User: A tryptophan sits among the helices at this site on a DUF2019 domain-containing protein from Bacillaceae. I have a nanobody against it, with both chains numbered sequentially.

Target: MQKDTSKLIDEFIKNAVVQGEATLEGNYKKGNNAANKLIKIIDNMKRDINLAEKMIDKLIESNEPNVKIWACSVALDIDYKFKEAEQILEHITNSPELGILSLSAEMVLENHKGEKTT

Starting nanobody: DVQLVESGGGLVNPGGSLRLSCAASGRTSSNDVMGWFRQAPGKEREFVVAILGGGRTHDAVSLEGRFTISRDNAKNTVYLQINSLRPEDTAVYYCASRRPGPAYSILNIDGYDYWGQGTLVTVSS

Binder Arg56, in CDR2, forms a salt bridge with target Glu106, hydrogen-bonds to Thr93 and Ser102, and lies against Leu103. Does R56S make a worse binder?

Reply: All structures and outcomes here are computed, not measured. No, predicted binding is about the same, so the parent sequence stays. Serine still hydrogen-bonds to target Glu106, suggesting the salt bridge is dispensable.

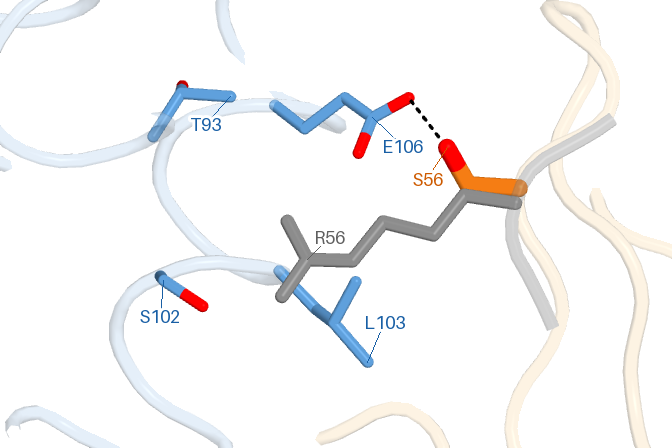
R56S near target Thr93, Ser102, Leu103 and Glu106, with the old side chain gray, the new one orange and target residues blue. Only one of the repeated predictions is pictured each time, with dashes for its possible hydrogen bonds; the description keeps to bonds found in a majority of the models.

User: In CDR3, Pro102 touches target Trp70 and Val108, Ala103's backbone bonds to target Gln19, and Tyr104 meets target Asn32. Does R56K+P102S+A103P+Y104F make the binder less effective?

Reply: Yes, it is predicted to be far less effective. No reliable binding pose emerges, and no single replacement can be blamed.

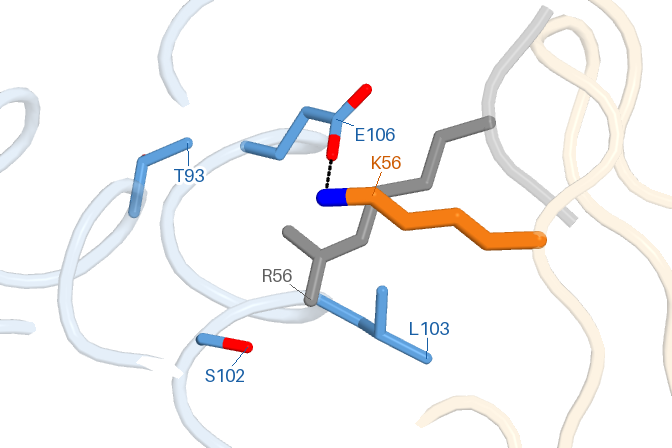
R56K near target Thr93, Ser102, Leu103 and Glu106.

User: Gly53's backbone bonds to target Glu110, and His58 rests on target Ile100 and Leu103. Which way does binding move with G53P+R56S+H58K+Y104R?

Reply: Sharply downward in the predictions, with no dependable pose. R56S was tolerated alone, which casts suspicion on the others. Proline, for instance, lacks a backbone NH to donate.

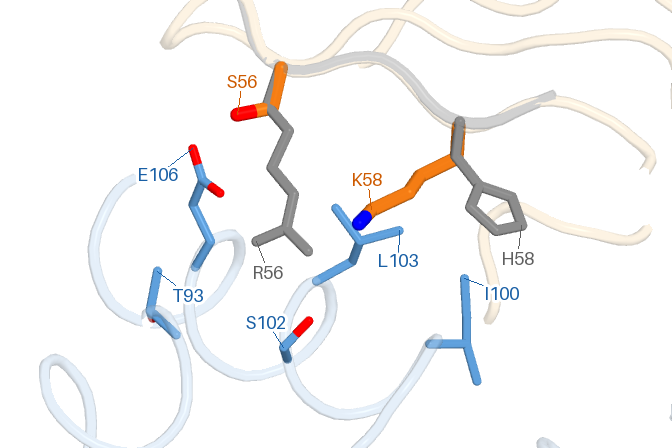
R56S and H58K, overlaid on the parent's pose, near target Thr93, Ile100, Leu103 and Glu106.

User: Arg98, early in CDR3, leans on target Met107. Is R98P a help, a hindrance or neither?

Reply: A large predicted hindrance. The model cannot place the binder convincingly, perhaps because proline distorts the base of the loop.

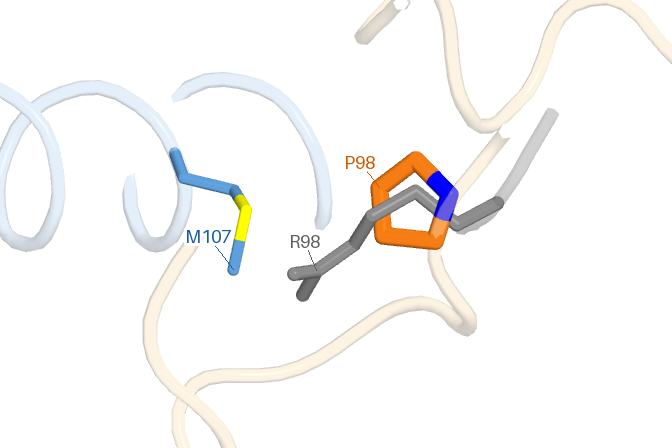
R98P beside target Met107.

User: Ile106 touches target Ile100, while Asn108 meets target Tyr28 and bonds to Asn32. Is P102Y+A103G+I106P+N108D better, worse or equivalent?

Reply: A better binder by prediction, and the new parent sequence. Tyr102 reaches target Ile39 and Ile42 alongside Trp70, and Gly103's backbone bonds to Trp70. Pro106 covers target Ile100, Leu103 and Met107, while Asp108 bonds to target Gln19 and Thr23. The binder's Tyr104 shifts onto target Ala35 and Trp70.

Burying more hydrophobic surface probably outweighs the few contacts lost, though the credit belongs to the group.

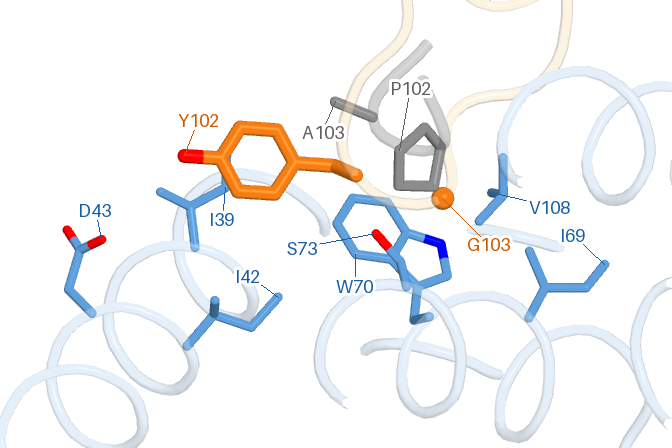
P102Y and A103G near target Ile39, Ile42, Trp70 and Val108.

User: Leu107 now touches target Ile100, and Asp110 bonds to target Asn32. Revisiting Gly53 and His58 too, how does G53H+H58F+L107Y+D110E affect the bound state?

Reply: It is predicted to be destabilised. Tyr107 keeps target Ile100, but His53 loses the bond to target Glu110, Phe58 retains only target Leu103, and Glu110 on the binder touches target Asn32 without bonding. Binder Arg56 also loses its bond to target Ser102. These losses may add up.

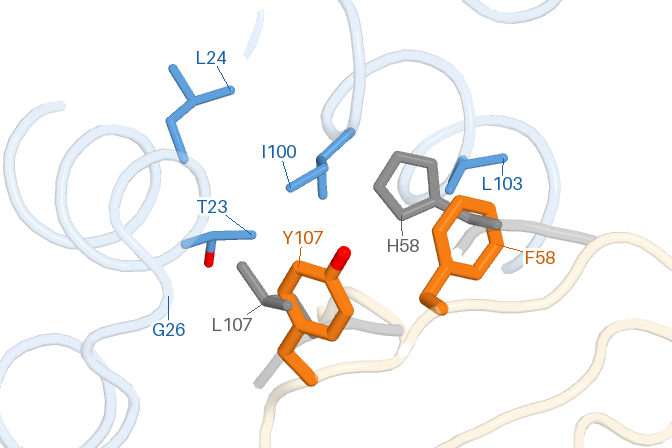
L107Y and H58F near target Thr23, Leu24, Ile100 and Leu103.

User: Does D110S alone, at that contact with target Asn32, make a worse binder?

Reply: No, modelled binding is about the same, and the parent sequence is kept. Serine preserves the hydrogen bond, so the charge seems unnecessary.

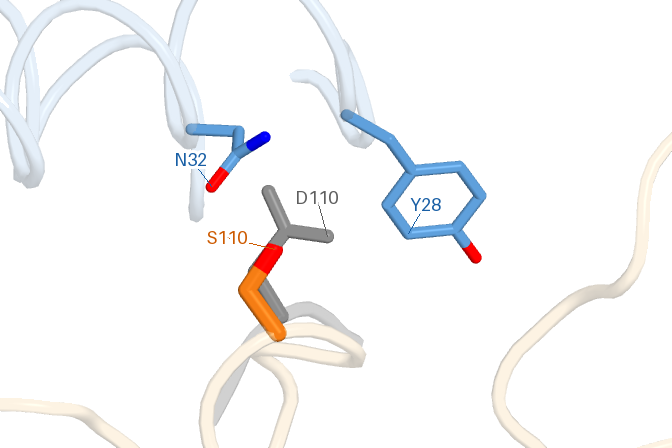
D110S beside target Tyr28 and Asn32.

User: R56S+H58K+R98G+G103L alters binder residues touching target Glu106, Ile100, Met107 and Trp70, respectively. Is the binder less effective?

Reply: Yes, much less, according to the prediction. With no trustworthy pose, the cause is unresolved, although lysine would bring charge to a hydrophobic patch and leucine might crowd target Trp70.

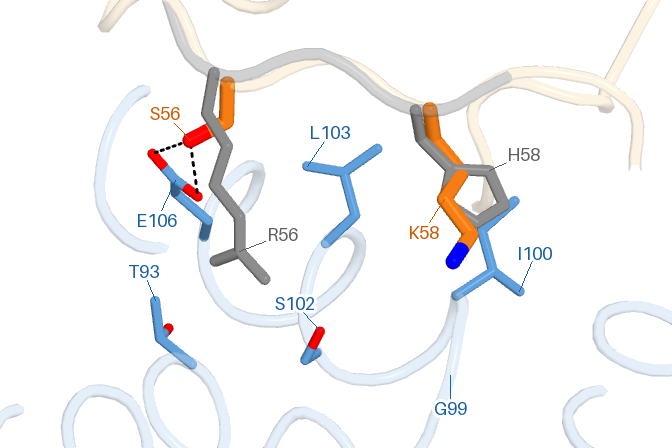
R56S and H58K near target Thr93, Ile100, Leu103 and Glu106.

User: Which way does binding move when L107R replaces the leucine resting on target Ile100?

Reply: Upward: predicted binding improves, and this becomes the parent sequence. Arg107 hydrogen-bonds to the backbone of target Thr23 and Leu24 and lies against Gly26 and Tyr28. Arginine probably suits the carbonyls exposed at this helix end, to which leucine's side chain cannot donate. Binder Ser105 also gains a bond to target Thr23, and Tyr102 a backbone bond to target Ser73.

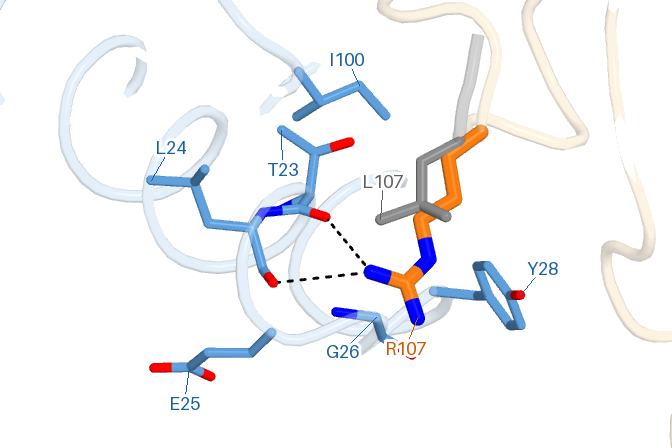
L107R near target Thr23, Leu24, Gly26 and Tyr28.

User: Pro106 sits against target Ile100, Leu103 and Met107. What is your verdict on P106L?

Reply: A severe predicted hindrance, leaving no credible pose. Isoleucine served here in the starting loop, so the remodelled loop may have come to depend on proline's compact, rigid ring.

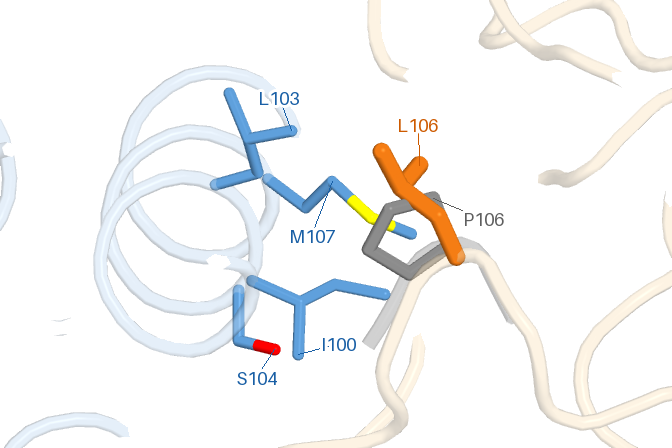
P106L near target Ile100, Leu103 and Met107.

User: Pro100 touches target Asn111, and Ser105 meets target Thr23 and Ile100. With Arg56 and Tyr102 also replaced, how do you rate R56Y+P100A+Y102L+S105L?

Reply: A far worse binder in the model, with no settled pose. Leucines would remove both the aromatic ring beside target Trp70 and the hydroxyl bonding to target Thr23, but the effects cannot be separated.

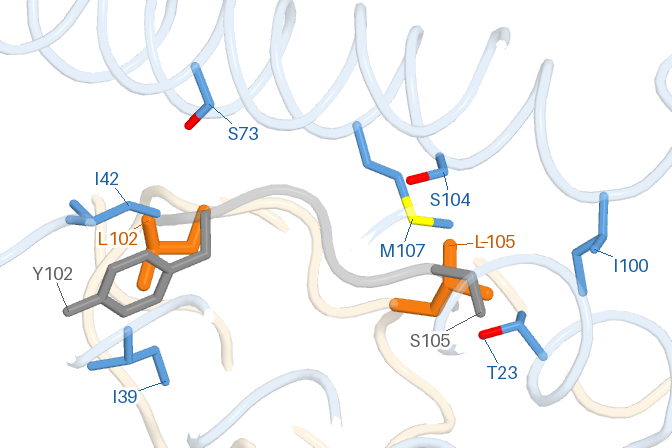
Y102L and S105L near target Thr23, Ile39, Ile42 and Ile100.

User: Tyr102 spans target Ile39, Ile42 and Trp70. What does Y102I alone do to the bound state?

Reply: It is predicted to be strongly destabilised. Ile102 touches target Trp70, Ser73 and Val108 but misses both isoleucines. The binder also loses Gly103's bond to target Trp70 and some contact with target Met107. Hydrophobicity alone seems insufficient without tyrosine's reach and flat ring.

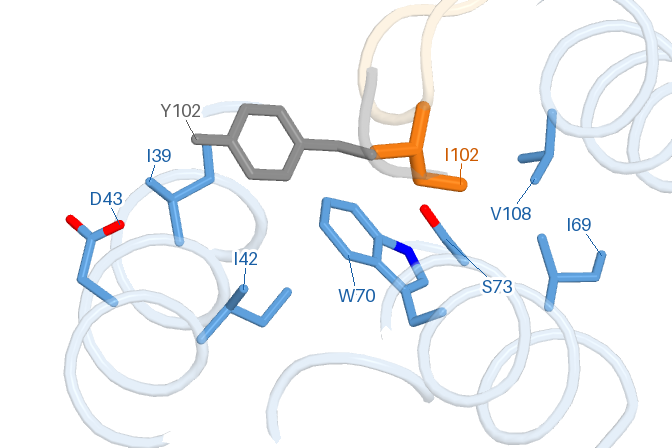
Y102I near target Ile39, Ile42, Trp70 and Val108.

User: Arg99 has no persistent contact with the target. Does R99N make a worse binder?

Reply: No, it is predicted to bind better and becomes the parent sequence. Asn99 settles against target Met107. A shorter, uncharged side chain may fit more readily there, though this contact may not be the whole explanation.

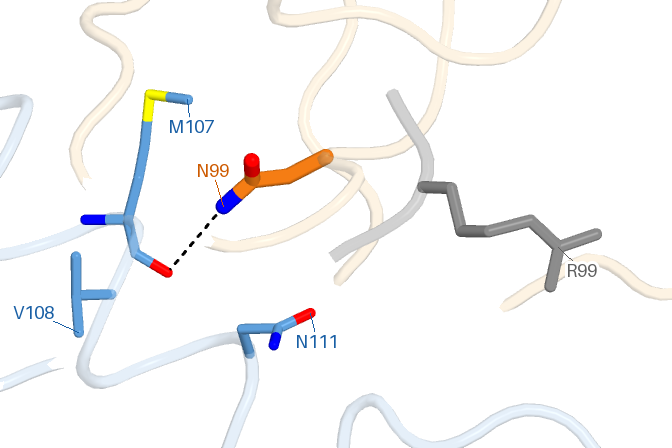
R99N near target Met107, Val108 and Asn111.

User: Gly54's backbone bonds to target Glu110. Does G54S make the binder less effective?

Reply: No, it is expected to be about equally effective, so glycine stays. Serine keeps that bond and adds one to target Glu106, which may do little more than replace a bond to water.

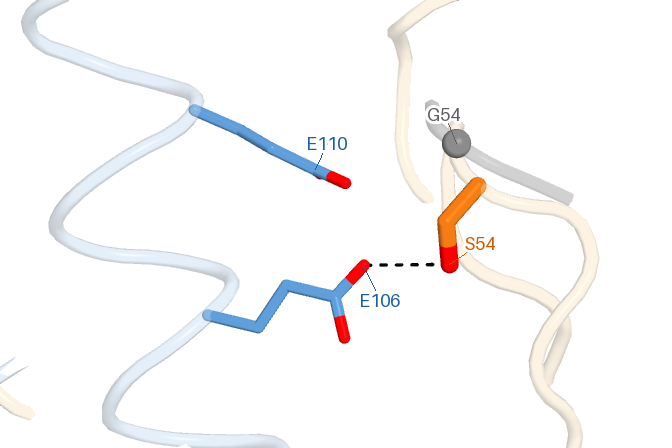
G54S beside target Glu106 and Glu110.

User: Gly103's backbone bonds to target Trp70. Which way does binding move with G103R?

Reply: Steeply downward in the prediction, and the pose becomes uncertain. There is probably little room here: alanine fitted the starting loop, but the designs with proline, leucine or arginine all fared poorly.

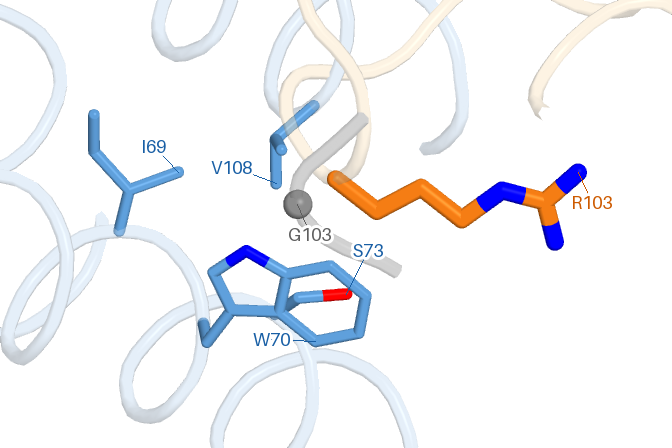
G103R, overlaid on the parent's pose, near target Ile69, Trp70, Ser73 and Val108.

User: Which design is best overall, and what does this target want?

Reply: The best carries R99N+P102Y+A103G+I106P+L107R+N108D. It has a confidently modelled interface and is predicted to bind far better than the start.

Final nanobody: DVQLVESGGGLVNPGGSLRLSCAASGRTSSNDVMGWFRQAPGKEREFVVAILGGGRTHDAVSLEGRFTISRDNAKNTVYLQINSLRPEDTAVYYCASRNPGYGYSPRDIDGYDYWGQGTLVTVSS

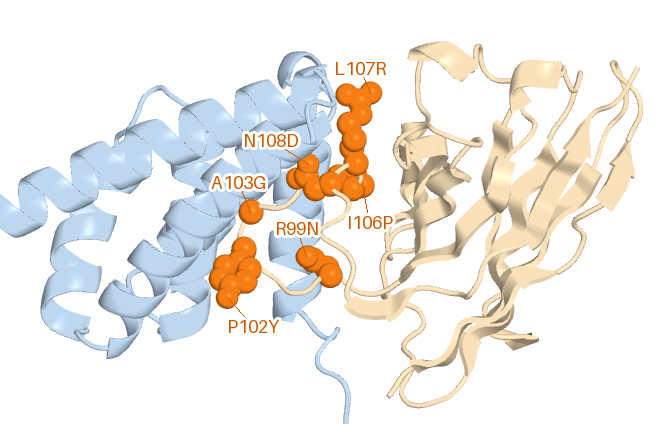
The final complex, with the target pale blue, the binder pale orange and side chains that differ from the start as orange spheres.

The predictions favor a CDR3 that fits closely around target Trp70 and the nearby hydrophobic surface. On the binder, that means tyrosine at 102 to reach target Ile39 and Ile42, glycine at 103, compact proline at 106, and asparagine at 99 beside target Met107. At the polar edge, they favor binder Arg107 against the target's backbone, with Ser105 and Asp108 bonding to target Thr23.

In CDR2, the modelled interface rests on Gly53 and Gly54 bonding to target Glu110, with Leu52 and His58 covering target Leu103. Binder positions 54, 56 and 110 each tolerate serine without a predicted gain. The predictions argue against proline at 98, isoleucine at 102, bulk at 103 and leucine at 106.